Changing a nanobody against a Pectinatus dehydratase

The target is 3-hydroxyacyl-[acyl-carrier-protein] dehydratase from Pectinatus.

Target sequence: MKAIENFLPQRAPFLFVDEILHADNTKIIGQKYYGSDFKFYDILNNKKIIPSTILIESLMQCGGAGCKILQLTTDKRLAAAAIDAVKIHQIVSIPNTIKMTINNLRIRDKTIYQEGYAWLNDELILSAKWHCIAIKNL

Starting nanobody, numbered sequentially along the chain: QVQLQESGGGLVQPGGSLRLSCAASGFTFSIFPMRWYRQAPGEEREFVAFINSDGDVTNYADSVKGRFTISRDNGKNTLYLQMNSLKPEDTAVYFCVAQLGALYDSWGQGTQVTVSS

Co-folded model of the target and the binder:
Amino acid sequence: MKAIENFLPQRAPFLFVDEILHADNTKIIGQKYYGSDFKFYDILNNKKIIPSTILIESLMQCGGAGCKILQLTTDKRLAAAAIDAVKIHQIVSIPNTIKMTINNLRIRDKTIYQEGYAWLNDELILSAKWHCIAIKNL
Amino acid sequence: QVQLQESGGGLVQPGGSLRLSCAASGFTFSIFPMRWYRQAPGEEREFVAFINSDGDVTNYADSVKGRFTISRDNGKNTLYLQMNSLKPEDTAVYFCVAQLGALYDSWGQGTQVTVSS
């Protein structure tokens, strides 16, 4: 698999996808390792946890990278325009690897509607839906 | 244990209708997206329809758009596929599929739909 930086404009420290494991017309699968050195943790009950807002951004970056791999946004960049719904099912501490699955719900000329699921060992962590708009590269 | 049981298949004439059901148990049905796939003899499994966990977003393969409707009843843990204006090319085993992990889909055993005159 090619380096993730080829499919996203984001870079460290705000890059929350390590790789895309699979991308086809039915789903996009990616993952991110949140190590003990992850700096943007929150604290709950004396544990370092992955903030839900980071998980949501991770899902959206995964969706964008998958769309780039699938050539749905040739010579364009995706930007999040709205987040419709977020459902949080559990809180996850570091270190852990989070897998992500993204479904393209609707693809139009200038907009993509996506839904994403974050997983820890096949347990659902969080889901979200969002709209992206395609912006021409300058 | 996860169980997906399809029903409602059968033999129907071209232009007819069928309604498939998929009873789900062993997981929290209402929080996972669901799909229908089908497989004709000698063919690979083919995507048919998608519905998200809330039921507010659906997608269809081009070959079935306007004829098939996916729906779900989260109170009854049941997924549905209403198939109208059936054609001989719709003949296949239809599978209910639940996405239960990043690399884990659970599949039903399938129900046969046969469209012939």

All structures and binding outcomes here are computed predictions, not measurements.

The first design changes the binder's Val57 to Gly in CDR2 and Tyr104 to Asn in CDR3. The valine rests against the target's Leu105, and the tyrosine against its Asp122. The pair is expected to improve binding, and this design becomes the reference. Gly57 only grazes Leu105, while Asn104 adds a hydrogen bond to Asp122. An amide suits a carboxylate partner, but this comparison cannot separate the two changes.

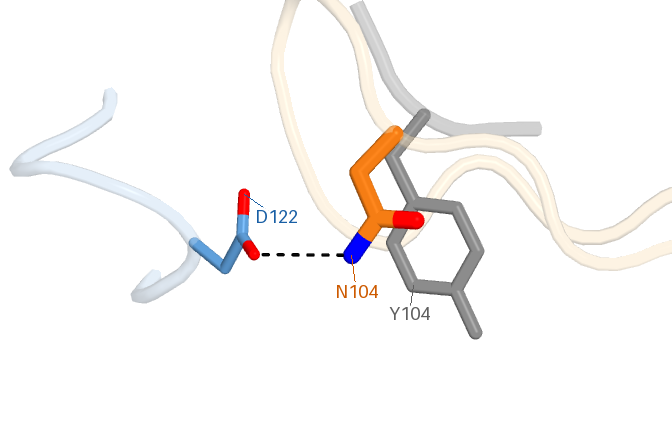
Tyr104 to Asn beside the target's Asp122, with the old side chain gray, the new one orange and target residues blue. In every panel, a dashed line is a polar contact in that particular model; the discussion ignores those that don't recur across predictions.

Next come Leu100 to Lys and Leu103 to Val, both in CDR3. Leu100 only brushes the target's Trp119 and Asp122, whereas Leu103 packs against its Ile29 and Lys99. With these introduced, predicted affinity falls, so the reference stays. Lys100 remains peripheral, and Val103 scarcely reaches Ile29. The shorter side chain's lost packing is a plausible cause.

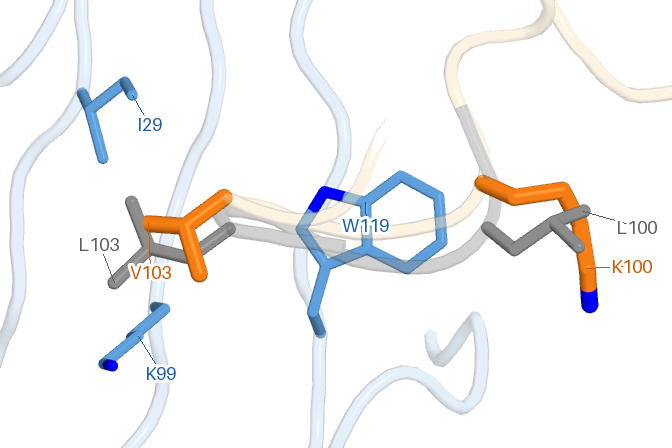
Leu103 to Val and Leu100 to Lys, with the target's Ile29, Lys99 and Trp119.

Also in CDR3, Gln99 to Glu is paired with Gly101 to Pro. Gln99 hydrogen-bonds to the target's Thr101 and lies against Trp119, which Gly101 barely meets. By the model's reckoning, this variant binds far more weakly than the reference and is dropped. It cannot be placed reliably on the target, so contacts offer no explanation. Glutamate's charge or proline's restricted backbone could be responsible.

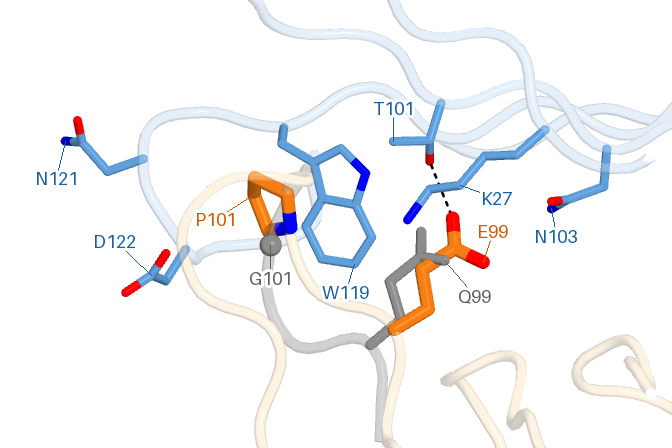
Gln99 to Glu and Gly101 to Pro, with target residues including Thr101, Trp119 and Asp122.

In CDR2, Asp54 to Trp replaces a residue that forms salt bridges with the target's Lys87 and Lys129. The change is expected to strengthen binding and enters the reference. Trp54 spreads across Ala85, Ser127, Ala128 and both lysines, and the binder's Ser53 gains a hydrogen bond to the target's Tyr117. Lysines have long hydrocarbon stems, and covering them with a broad ring may be worth more than pairing with their exposed charges.

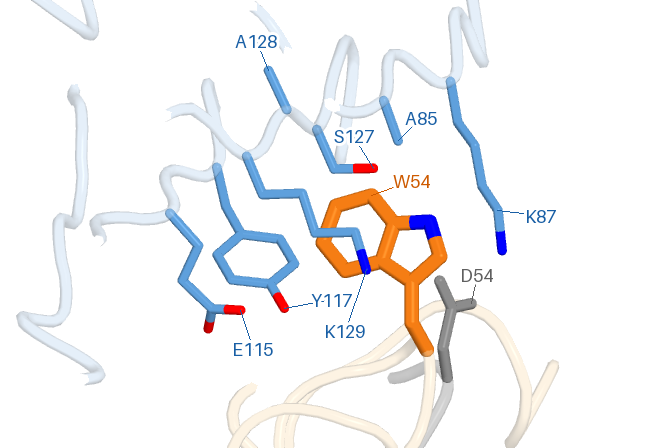
Asp54 to Trp, with target residues including Ala85, Lys87, Ser127, Ala128 and Lys129.

Phe32 to Tyr alters a CDR1 ring that sits against the target's Trp119 and Leu124. Predicted affinity holds steady, and Phe32 is retained. Tyrosine keeps both contacts, its hydroxyl apparently adding little.

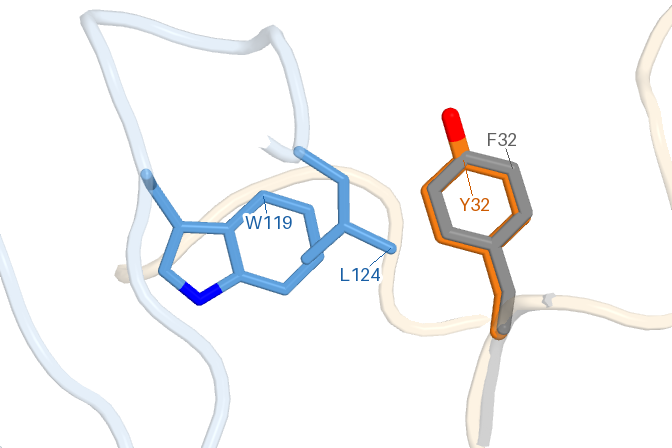
Phe32 to Tyr, with the target's Trp119 and Leu124.

Trp54 to Gln replaces the ring covering the target's patch around Lys87 and Lys129. The model rates this variant a weaker binder, so tryptophan stays. Gln54 hardly reaches Lys87, and the binder's Ser53 loses its hydrogen bond to the target's Tyr117. Broad coverage appears to matter here.

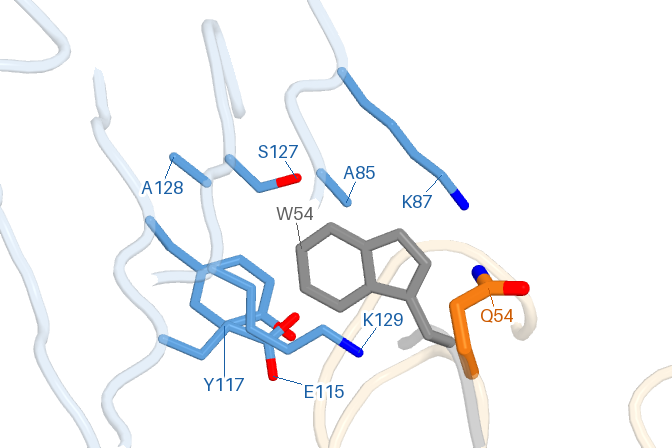
Trp54 to Gln, with target residues including Lys87, Tyr117 and Lys129.

Another design combines Phe50 to Arg, Trp54 to Gln and Gly101 to Val. Phe50, in CDR2, contacts the target's Asn103, Leu105 and Glu115, Trp54 covers the lysine patch, and Gly101 skims Trp119 and Asp122. The combination is expected to weaken binding greatly and is discarded. No dependable complex emerges. Gln54 alone is less damaging, which suggests that a charge at 50, a branched residue at 101, or both add to the harm.

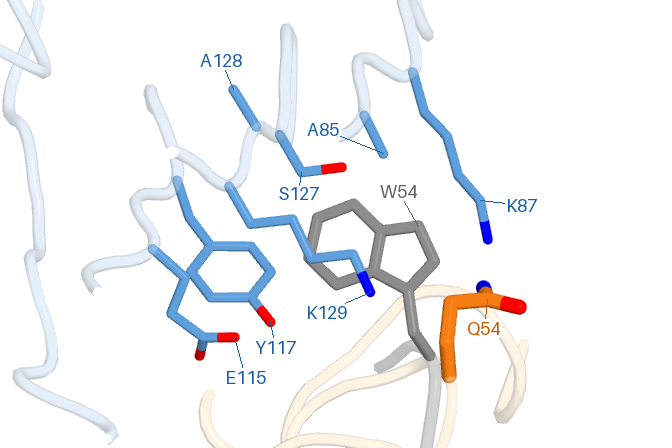
Trp54 to Gln, with the variant laid onto the earlier design's pose near the target's Lys87 and Lys129.

In CDR1, Ile31 to Arg accompanies Phe32 to Tyr. Ile31 touches the target's His89 and Leu124, and Phe32 its Trp119 and Leu124. Computed affinity stays about level, leaving the reference unchanged. Arg31 keeps only His89, while Tyr32 keeps both partners, so the contact between position 31 and Leu124 seems dispensable.

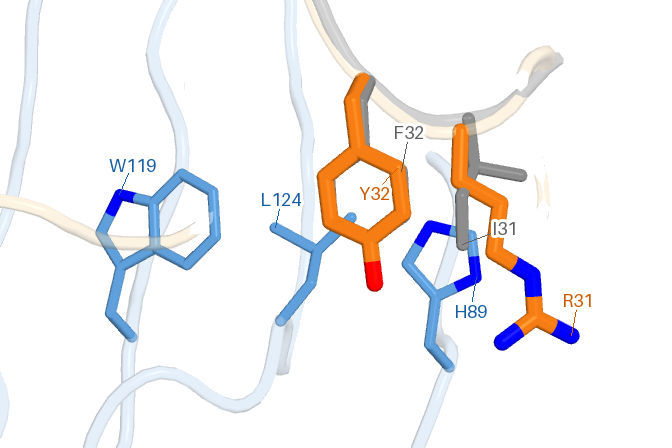
Ile31 to Arg and Phe32 to Tyr, with the target's His89, Trp119 and Leu124.

Ile31 to Arg now joins Phe50 to Leu and Leu103 to Phe. On the target, Ile31 meets His89 and Leu124, Phe50 meets Asn103, Leu105 and Glu115, and Leu103 now meets just Lys99. By the model's reckoning this is a stronger binder, and all three changes enter the reference. Arg31 retains only His89 and Leu50 only Asn103, but Phe103 reaches Leu21, Ile29 and Lys99. A larger ring filling this mostly hydrophobic patch is an attractive explanation, although no design isolates it.

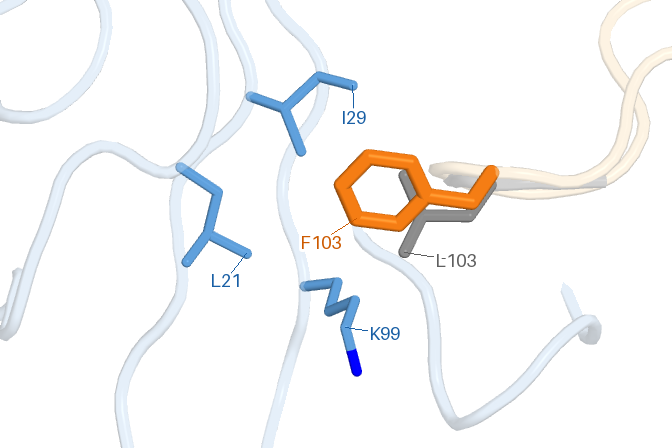
Leu103 to Phe, with the target's Leu21, Ile29 and Lys99.

Gly101 to Gln comes with Phe103 to Tyr. The glycine lightly touches the target's Trp119 and Asp122, and the phenylalanine occupies its Leu21 patch. These changes are expected to weaken binding, and neither is kept. Tyr103 preserves the ring's contacts. Gln101 settles against Asp122, while the binder's Asn104 loses its hold on that residue, so a side chain at 101 may disturb the loop.

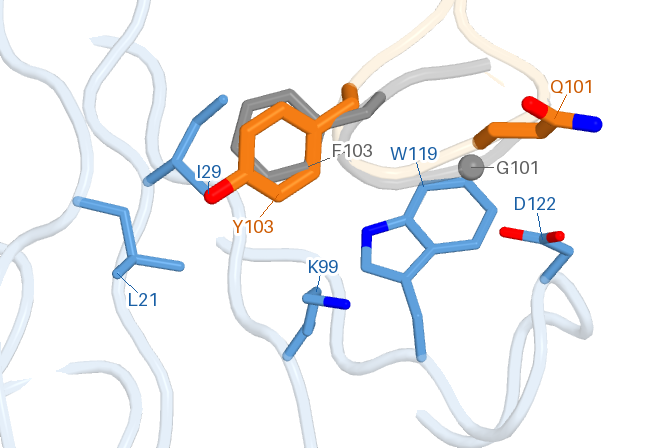
Gly101 to Gln and Phe103 to Tyr, with the target's Leu21, Ile29, Lys99, Trp119 and Asp122.

Trp54 to Glu is then paired with Phe103 to Tyr, altering the rings on the target's Lys87 and Leu21 patches, respectively. Predicted affinity drops, and the reference stands. Glu54 restores salt bridges to Lys87 and Lys129 but gives up the wider packing, again suggesting that coverage outweighs charge pairing. Tyr103 keeps its contacts, though a cost from its hydroxyl cannot be excluded.

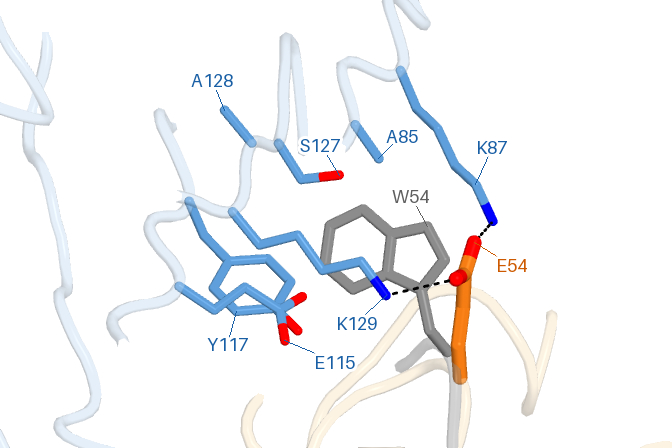
Trp54 to Glu, with target residues including Ala85, Lys87 and Lys129.

Pro33 to Ile changes a CDR1 residue lying against the target's Tyr117. The model makes this a weaker binder, so proline remains. Ile33 keeps Tyr117 and adds the target's Asn103, so the contacts do not explain the loss. Proline may help hold the loop's shape.

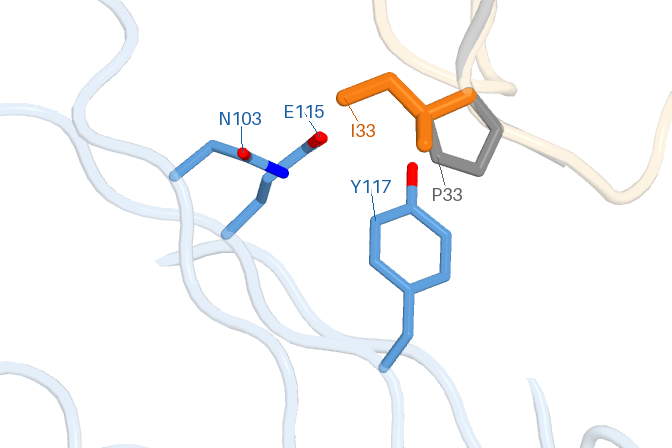
Pro33 to Ile, with the target's Asn103, Glu115 and Tyr117.

Gly57 to Val restores the starting residue where glycine just grazes the target's Leu105. This is expected to weaken binding, and Gly57 is kept. Valine presses on the target's Asn104, and the binder's Asn59 loses its hydrogen bond to that residue's backbone. Glycine probably leaves room for this bond, and may have contributed to the first design's gain.

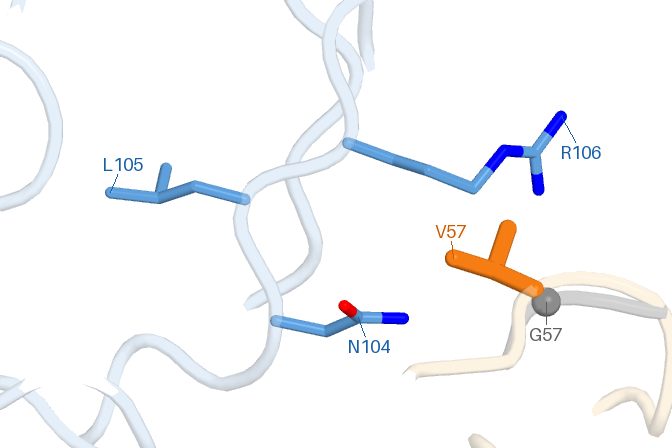
Gly57 to Val, with the target's Asn104, Leu105 and Arg106.

Trp54 to Leu puts a smaller hydrophobic residue in place of the ring over the target's Lys87 and Lys129. Modelled affinity falls, so Trp54 stays. Leucine barely reaches Lys87, and the binder's Asn52 loses its hydrogen bond to the target's Glu115. Hydrophobicity without tryptophan's breadth seems insufficient.

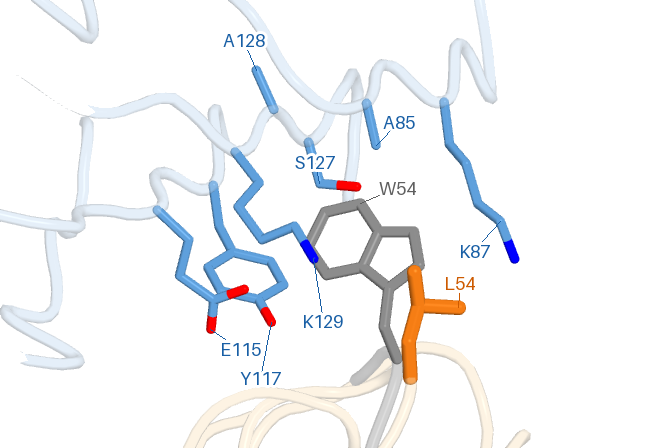
Trp54 to Leu, with target residues including Lys87, Glu115 and Lys129.

Phe32 to Leu replaces the ring touching the target's Trp119 and Leu124. The model finds this variant about as good as the reference, which is retained. Leu32 contacts only Trp119, suggesting that an aromatic ring is optional here.

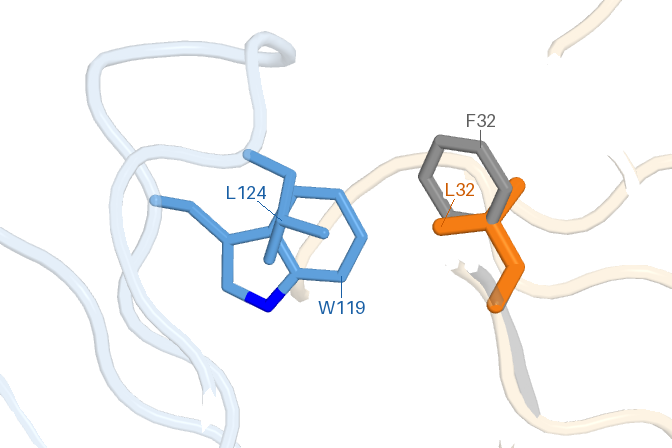
Phe32 to Leu, with the target's Trp119 and Leu124.

Arg31 to Lys, Leu50 to Tyr and Ser53 to Pro arrive together. Arg31 touches the target's His89 and Leu50 its Asn103, while Ser53 hydrogen-bonds to Tyr117 through both backbone and side chain. The set is expected to weaken binding and is not adopted. Lys31 keeps His89, and Tyr50 adds hydrogen bonds to Glu115 and Tyr117. Proline, however, has neither a hydroxyl nor a backbone NH, and both of serine's bonds vanish. That loss may outweigh the gains, though no change is tested alone.

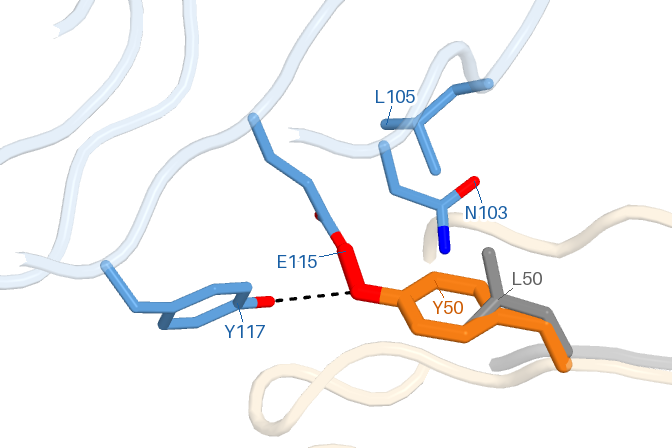
Leu50 to Tyr, with the target's Asn103, Leu105, Glu115 and Tyr117.

Phe32 to Tyr returns in the current reference, where the ring still meets the target's Trp119 and Leu124. Predicted affinity is essentially unchanged, and Phe32 stays. Both contacts persist, and the hydroxyl again seems immaterial.

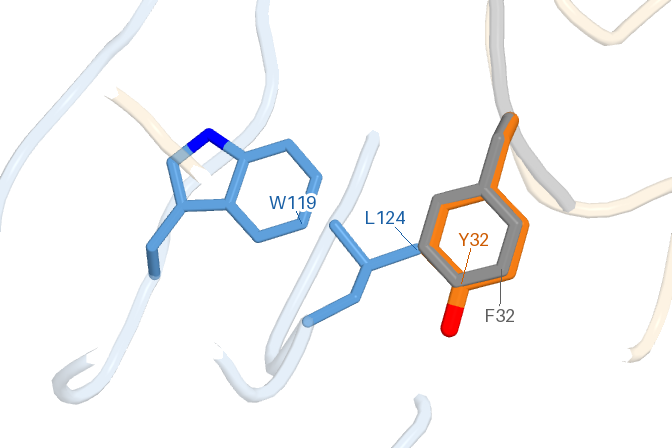
Phe32 to Tyr, with the target's Trp119 and Leu124.

Asn59 to Arg changes a CDR2 residue that hydrogen-bonds to the backbone of the target's Asn104. By the model's reckoning the variant roughly matches the reference, and it is not adopted. Arginine makes the same bond, which may matter more than the residue supplying it.

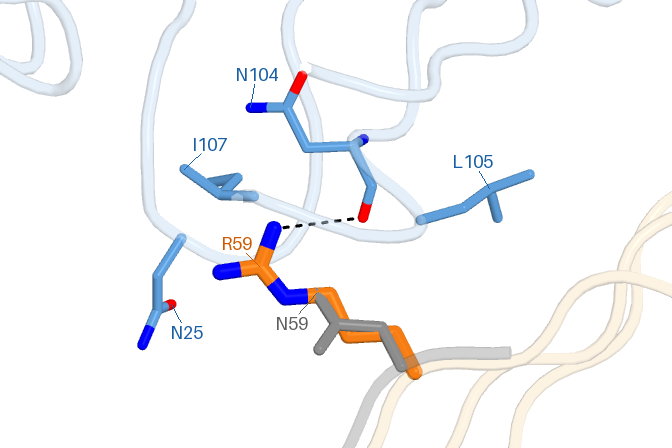
Asn59 to Arg, with the target's Asn25, Asn104, Leu105 and Ile107.

The best design carries Ile31 to Arg, Phe50 to Leu, Asp54 to Trp, Val57 to Gly, Leu103 to Phe and Tyr104 to Asn. It is predicted to bind far better than the starting nanobody, with a confidently modelled interface.

Final sequence: QVQLQESGGGLVQPGGSLRLSCAASGFTFSRFPMRWYRQAPGEEREFVALINSWGDGTNYADSVKGRFTISRDNGKNTLYLQMNSLKPEDTAVYFCVAQLGAFNDSWGQGTQVTVSS

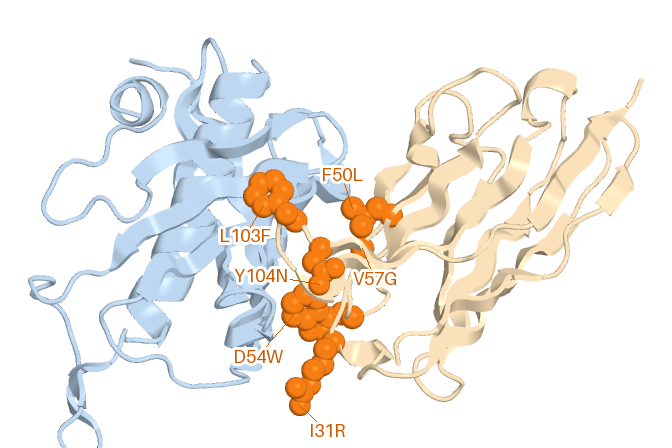
The whole final complex, with the target pale blue, the binder pale orange and side chains that differ from the start as orange spheres.

The predictions favor a binder with two broad rings. The clearer case is Trp54 over the target's Ala85, Lys87, Ser127, Ala128 and Lys129, where Asp, Glu, Gln and Leu all appear in weaker designs. The other, supported only in combination, is Phe103 against the target's Leu21, Ile29 and Lys99.

Around these, the favored design places polar binder residues against target partners: Asn52 with Glu115, Ser53 with Tyr117, Asn59 with the Asn104 backbone, and Asn104 with Asp122. The binder's Arg35 hydrogen-bonds to the target's Thr26 and Asn103, and its Asp56 and Asp105 pair with Lys129 and Lys27, though these three go untested. Binder positions 31, 32 and 59 tolerate the alternatives tried, apart from Lys31, whose own effect is unresolved.

The predictions also favor keeping the binder's Pro33 and Gly57, and avoiding a smaller side chain at 54. More tentatively, since the evidence comes from combined changes, they argue against replacing Gly101, shrinking residue 103, putting proline at 53, or introducing Arg50 or Glu99.